Scientist: What surface does this minibinder cover on its target, a DUF192 domain-containing protein from a viral metagenome?

The target sequence is MSAVKDGDKYTLRVGKGSRTTFQVKLAVSDEVKIRGLSGRRHMPWNEGLLFLYDSMAVQSMWMVDMMFALDIVWLNDWFEIVHITYNTPPCTTKPNCVSYDSKYKVKYAIEMNAGAAEDHGFTIGKTLYVII

The starting binder is EKLKFYAINTDDLPFSPEEVKEYFKKNGLPPSPFMLSLIQYLGGDDEKQAEKAKKLRDELSRENPAYERFFRELERRLR

The two are predicted to dock like this:
Amino acid sequence: MSAVKDGDKYTLRVGKGSRTTFQVKLAVSDEVKIRGLSGRRHMPWNEGLLFLYDSMAVQSMWMVDMMFALDIVWLNDWFEIVHITYNTPPCTTKPNCVSYDSKYKVKYAIEMNAGAAEDHGFTIGKTLYVII
Amino acid sequence: EKLKFYAINTDDLPFSPEEVKEYFKKNGLPPSPFMLSLIQYLGGDDEKQAEKAKKLRDELSRENPAYERFFRELERRLR
């Protein structure tokens, strides 16, 4: 949707009919996607950063200048979870930081606190729904 | 699966997530993550949410007119 922009907020339902919700802010521009959550000291347990990529492709992330560990939920263009990367530790040794690949073609990714993906019931095969 | 030997005509437009995806694939429409959520609210009982869903529908159709035919068929099915 071309009207979306950096910082737009959405509440997601984790699976059809689920009462479990999760809040995200959008990262659309290259600048915001590259910065990600770097430098942040903490984030609420039920909040994450939703990355919007230009195309369906295998994507990668690294944890440069992160201050806490992340779970990464990887999504295809229908908001289906195709892969989850758990507990990625911070990295301060640029350019030697490890990159974490989506493994499959994705259109979106959500970064959240390590442990939050399991706690909120994010599992491969579930579809996320936007609460309007 | 069973869906591969059924032709989907306009009177049987999909309402489940699987039916929406198949319609989009068959008609060459780009996927949209908001589409499945929007359909739930267009067919729902909450008037406030339905009005928000109608605004999103109109915005999507304005940005990509190819969605307009899909929405007309969906609304016919919701009647």
């Amino acid at each position: 949707m071309s009207a979306v922009k950096d910082g737009d907020k959405y509440t997601l339902r984790v699976g059809k009919g689920s009462r479990t919700t999760f809040q995200v802010k959008l990262a659309v521009s290259d600048e915001v996607k590259i910065r990600g959550l770097s430098g942040r000291r903490h984030m609420p347990w039920n909040e994450g950063l939703l990355f919007l990529y230009d195309s369906m492709a295998v994507q990668s992330m690294w944890m440069v200048d992160m201050m806490f560990a992340l779970d990464i939920v990887w999504l295809n263009d229908w908001f289906e979870i195709v892969h989850i990367t758990y507990n990625t530790p911070p990295c301060t040794t640029k350019p030697n930081c490890v990159s974490y690949d989506s493994k499959y073609k994705v259109k979106y990714a959500i970064e959240m606190n390590a442990g939050a993906a399991e706690d909120h019931g994010f599992t491969i095969g579930k579809t996320l729904y936007v609460i309007i | 699966e069973k869906l591969k030997f059924y032709a989907i005509n306009t009177d049987d437009l999909p309402f489940s997530p699987e039916e929406v995806k198949e319609y989009f694939k068959k008609n060459g429409l780009p996927p949209s993550p908001f589409m499945l959520s929007l359909i739930q609210y267009l067919g729902g009982d909450d008037e406030k949410q339905a009005e928000k869903a109608k605004k999103l529908r109109d915005e999507l159709s304005r940005e990509n007119p190819a969605y307009e035919r899909f929405f007309r068929e969906l609304e016919r099915r919701l009647r």

Colleague: It covers a largely hydrophobic patch, running from the target's loop residue Trp78 past strand residues Phe79, Tyr108, Tyr129 and Val130 to the terminal Ile132. The binder's second helix lies by Trp78, its third along the strands, and its fourth by the chain ends. All structures and binding effects here are computed and would need experimental confirmation.

Scientist: What happens with K21D and S37T?

Colleague: The variant ranks worse, and its position on the target is uncertain. Binder Lys21 forms a salt bridge with target Glu80, which aspartate could repel. Binder Ser37 hydrogen-bonds to the target's Val130 backbone, where threonine's extra methyl might crowd. Either could be responsible.

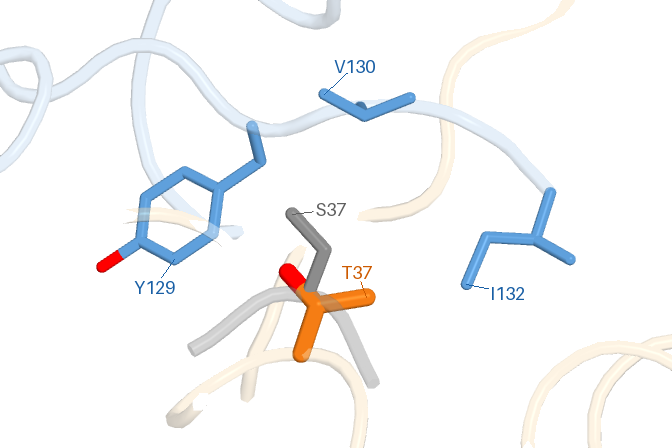
S37T, overlaid on the baseline pose near target Tyr129, Val130 and Ile132, with the old side chain gray, the new one orange and target residues blue. Only one of the repeated predictions is pictured each time, with dashes for its possible hydrogen bonds; the text counts only contacts that most of the models share.

Scientist: And F24W with P33I?

Colleague: Predicted affinity falls, and no reliable pose emerges. Binder Phe24 rests against target Trp78, and Pro33, early in the third helix, against target Phe79 and Tyr108. Both substitutions add bulk, which may disturb that fit.

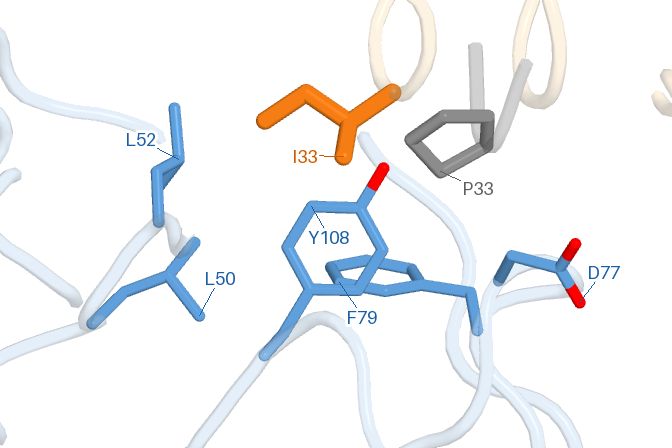
P33I near target Asp77, Phe79 and Tyr108.

Scientist: How about M35Q and Y41F in the third helix?

Colleague: This pair ranks worse, with its placement unresolved. Binder Met35 only grazes target Trp78. Binder Tyr41 lies against target Ile131 and Ile132 and hydrogen-bonds to the latter's backbone. Phenylalanine lacks the hydroxyl, a plausible cost, though M35Q may contribute.

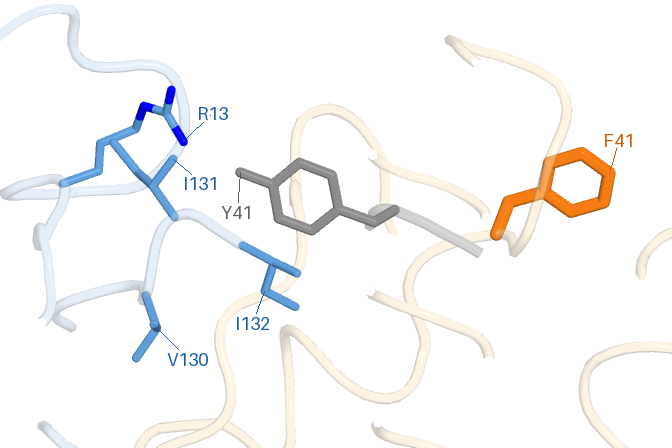
Y41F, overlaid on the baseline pose near target Val130, Ile131 and Ile132.

Scientist: What about F24Y and Q49Y?

Colleague: They lower predicted affinity and leave the docking uncertain. F24Y adds a polar hydroxyl to a ring touching target Trp78. Q49Y, in the fourth helix, replaces a flexible amide hydrogen-bonded to the target's Ile132 backbone with a ring that may not suit that geometry.

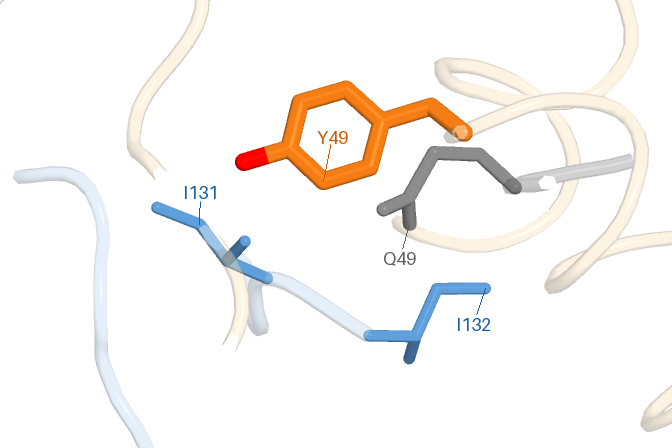
Q49Y beside target Ile131 and Ile132.

Scientist: What do the loop substitutions D12N and S32D do?

Colleague: The variant ranks better and becomes the baseline. Binder residue 12 has no persistent target contact before or after, and residue 32 still only brushes target Trp78. Elsewhere, binder Pro33 gains contact with Trp78, and Phe34 and Leu56 with target Ile132, while the Lys21 salt bridge and Phe34's contact with target Tyr10 disappear. Any benefit seems indirect.

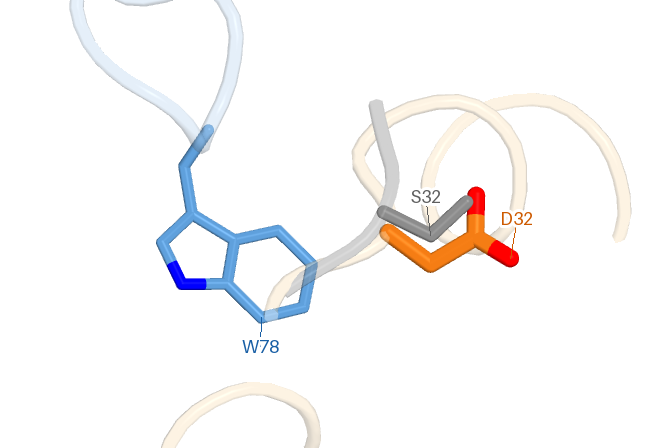
S32D near target Trp78.

Scientist: And Q40Y alone?

Colleague: Predicted affinity falls. Binder Gln40, in the third helix, touches target Tyr129. Tyrosine keeps that contact and reaches target Arg13, while binder Gln49 settles against target Ile132. These added contacts don't explain the decline.

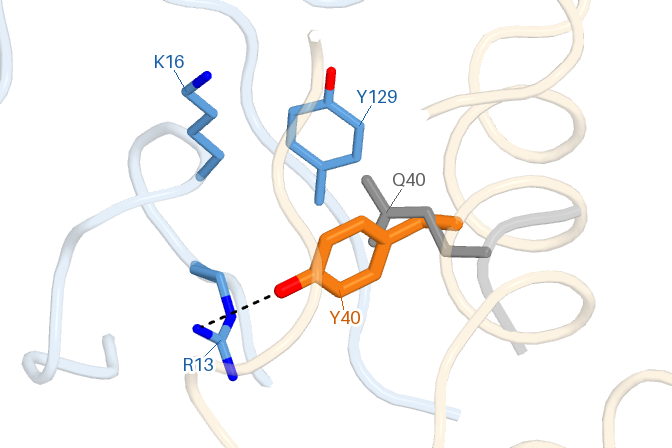
Q40Y among target Arg13, Lys16 and Tyr129.

Scientist: Suppose Q40Y comes with P17R?

Colleague: That ranks far worse, with no dependable pose. Binder Pro17, in the second helix, skims target Tyr129, which Gln40 also touches. Two larger side chains might compete there, but this doesn't tell us how P17R behaves alone.

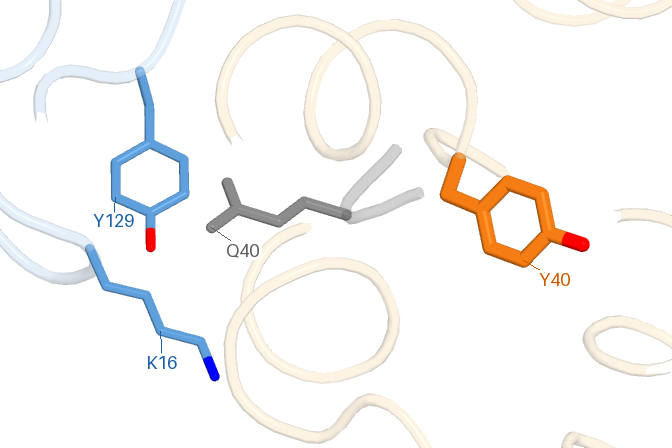
Q40Y, overlaid on the baseline pose near target Lys16 and Tyr129.

Scientist: What does D32R do?

Colleague: It ranks worse, and the binder can't be placed reliably. Binder Asp32 hardly reaches target Trp78, so there is little direct contact to lose. A negative charge just before a helix can stabilize its start, which a long, positive arginine may undo.

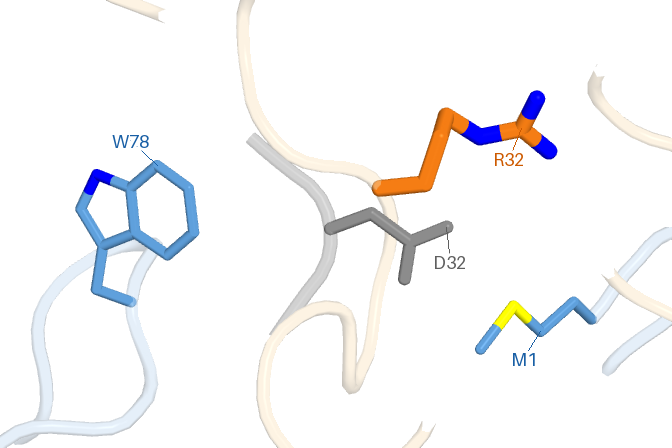
D32R near target Met1 and Trp78.

Scientist: How do P33L and L36V fare?

Colleague: Predicted affinity falls steeply, and the pose is undetermined. Binder Pro33 nestles among target Asp77, Trp78, Phe79 and Tyr108, while Leu36 spans target Trp78 and Tyr129. Leucine might overfill the first site, and the shorter valine might underfill the second.

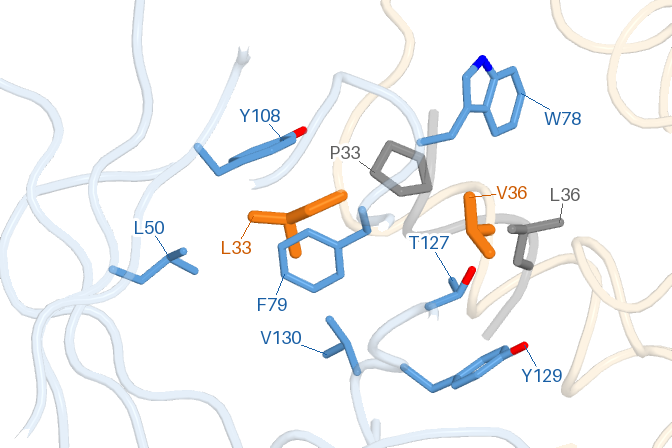
P33L and L36V near target Trp78, Phe79, Tyr108 and Tyr129.

Scientist: And P33E with A53V?

Colleague: The pair ranks far worse, without a trustworthy pose. Glutamate would bring negative charge into binder Pro33's aromatic niche, near target Asp77. Binder Ala53, in the fourth helix, only grazes target Ile132, but valine's added bulk could also matter.

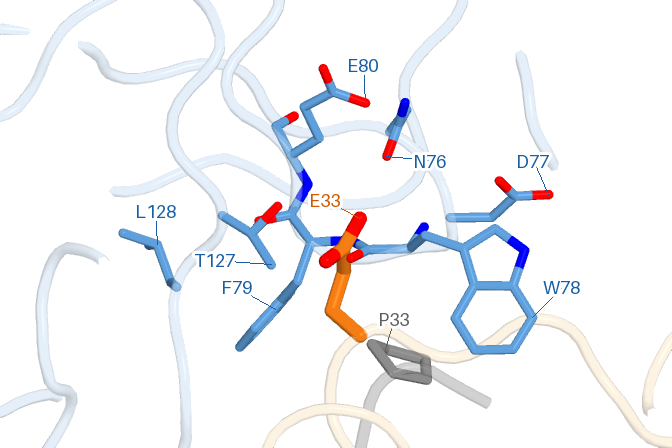
P33E, overlaid on the baseline pose near target Asp77, Trp78 and Phe79.

Scientist: What about L36R and Q49E?

Colleague: Predicted affinity drops sharply, and the arrangement is unclear. Arginine puts a charge where binder Leu36 meets the target's Trp78 and Tyr129 rings. Glutamate lacks the amide donor of binder Gln49, so it may lose the hydrogen bond to the target's Ile132 backbone.

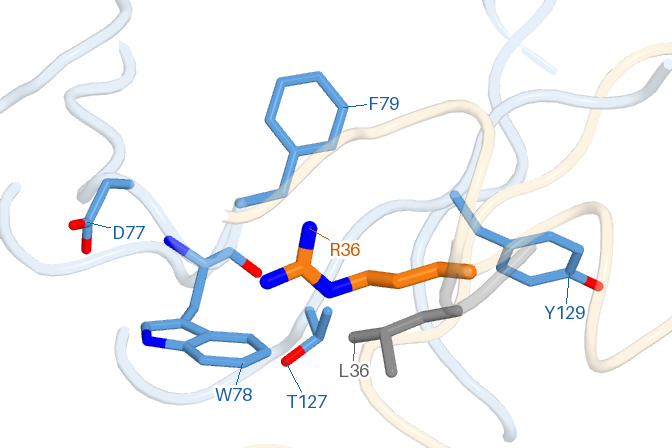
L36R near target Trp78, Phe79 and Tyr129.

Scientist: What happens with P31L?

Colleague: It ranks far better, giving a new baseline. Binder Pro31, in the loop before the third helix, lies against target Asp77 and Trp78, whereas leucine only brushes Trp78 and Tyr108. The pose shifts: binder Pro17 meets Trp78, and Lys21 forms a salt bridge with Asp77. Binder Phe24 and Pro33 leave Trp78, and Phe34 leaves target Val130. Removing proline's backbone constraint may let the binder seat differently.

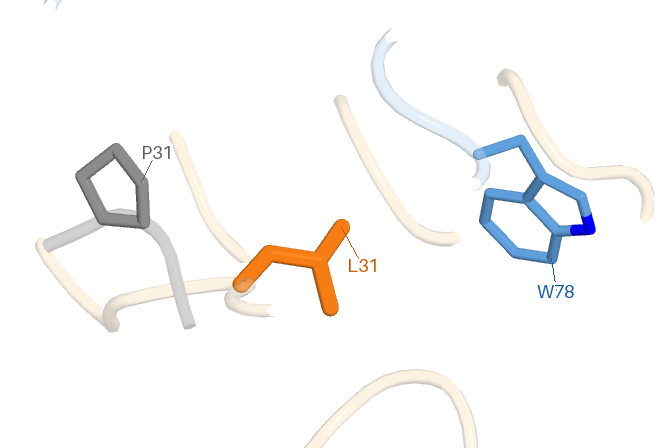
P31L near target Trp78, with the previous binder overlaid on the new pose.

Scientist: And Y41L with Q49E?

Colleague: This variant ranks far worse. Binder Tyr41 now touches target Tyr129 and Ile132 and hydrogen-bonds to the Val130 backbone, but leucine keeps only Ile132. Binder Glu49 trades glutamine's contacts with target Ile131 and Ile132, hydrogen bond included, for a salt bridge with target Arg13. Binder Asp46 loses its own bridge to Arg13, and Lys52 leaves Ile132. The new charge pair apparently can't compensate.

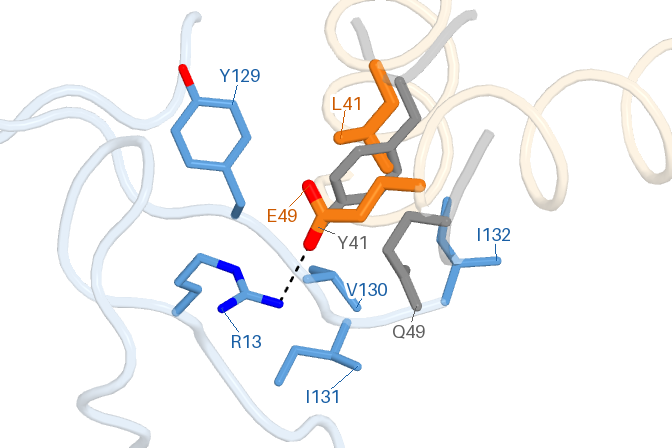
Y41L and Q49E near target Arg13, Tyr129, Val130 and Ile132.

Scientist: How about D11E and L31M?

Colleague: Predicted affinity falls a long way. In the binder's loops, Glu11 turns aspartate's contact with target Lys16 into a salt bridge, while Met31 still grazes target Tyr108 but no longer Trp78. These small changes don't explain so large a decline.

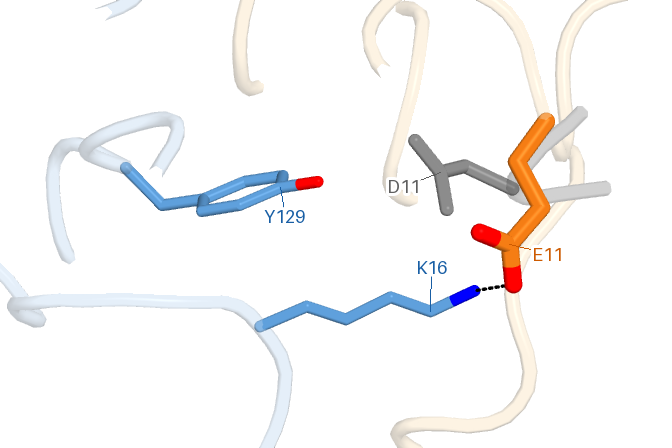
D11E near target Lys16 and Tyr129.

Scientist: What do T10S and P17R do?

Colleague: Predicted affinity rises, and both carry into the baseline. Binder Ser10, in a loop, touches target Lys16, where threonine has no lasting contact. Binder Arg17 keeps proline's contact with target Trp78 and adds a salt bridge with Glu80. Its long stem and charged tip plausibly suit that aromatic and acidic pairing, though T10S may share the credit. Unlike the earlier P17R variant, this one builds on the shifted pose and keeps Gln40.

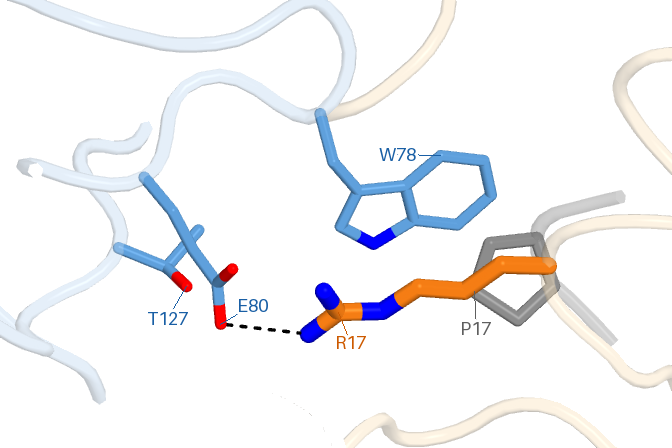
P17R near target Trp78, Glu80 and Thr127.

Scientist: And Q40Y together with Y41L?

Colleague: The combination ranks far worse. Binder Tyr40 keeps target Tyr129 and adds contact and a hydrogen bond with target Lys16. However, Leu41 retains only target Ile132, losing Tyr129, Val130 and the backbone hydrogen bond, and binder Lys21 loses some contact with target Asp77. A neighboring tyrosine seems unable to replace Tyr41, and Q40Y may carry its own cost.

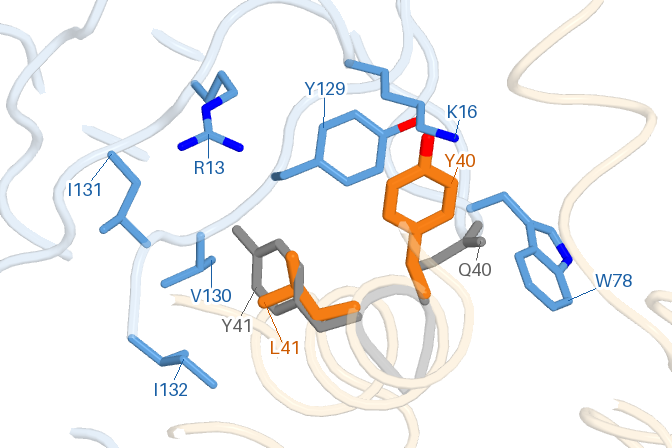
Q40Y and Y41L near target Lys16, Tyr129, Val130 and Ile132.

Scientist: What about L31E and D32S?

Colleague: They rank far worse, leaving the binding position in doubt. Binder Leu31 lightly touches target Trp78 and Tyr108, and Asp32 skims Tyr108. Glutamate may be poorly suited to those rings, or losing aspartate may unsettle the loop.

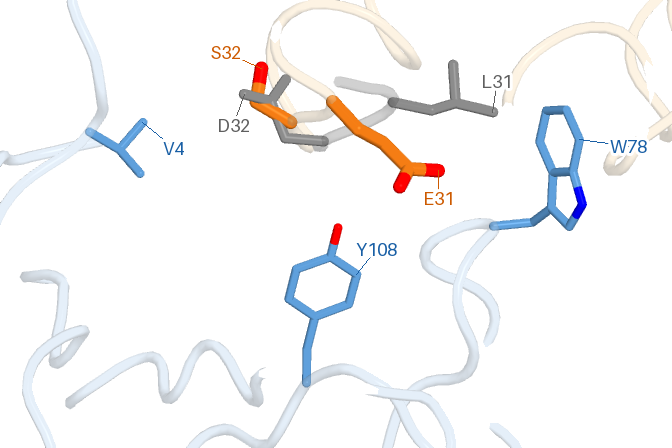
L31E and D32S near target Val4, Trp78 and Tyr108.

Scientist: Which design comes out best overall?

Colleague: The one carrying T10S, D12N, P17R, P31L and S32D. It ranks far better than the start, with a confidently predicted interface.

Its sequence is EKLKFYAINSDNLPFSREEVKEYFKKNGLPLDPFMLSLIQYLGGDDEKQAEKAKKLRDELSRENPAYERFFRELERRLR

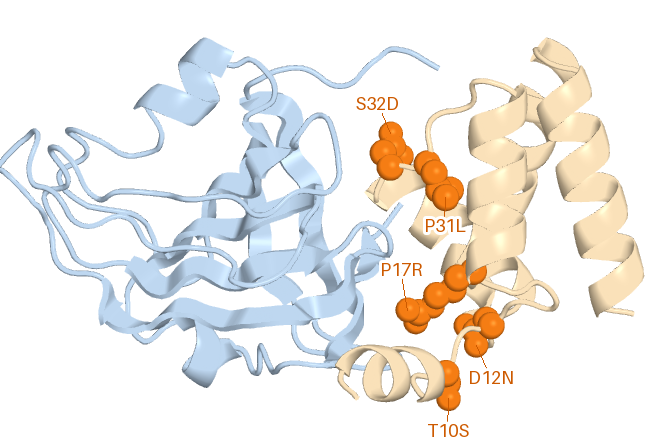
The whole final complex, with the target pale blue, the binder pale orange and side chains that differ from the start as orange spheres.

Scientist: So what does this target want from a binder?

Colleague: The predictions favor surrounding target Trp78 with nonpolar surface, from binder Leu13, Val20, Leu36 and the stems of Arg17 and Lys21. The positive tips of those last two pair with target Glu80 and Asp77. Compact binder Pro33 fits against target Phe79 and Tyr108, preceded by Leu31 and Asp32, which seem to act indirectly.

At the target's tail, the predictions favor hydrogen bonds to the backbone: binder Ser37 and Tyr41 to Val130, and Gln49 and Lys52 to Ile132. Hydrophobic binder Phe34, Leu56 and Leu60 cover the target's chain ends.

They disfavor arginine at binder position 32 and tyrosine at 40. Replacing Pro33, Leu36, Tyr41 or Gln49 also looks risky, though that evidence comes only from paired substitutions. An extra salt bridge or aromatic contact doesn't by itself ensure higher predicted affinity.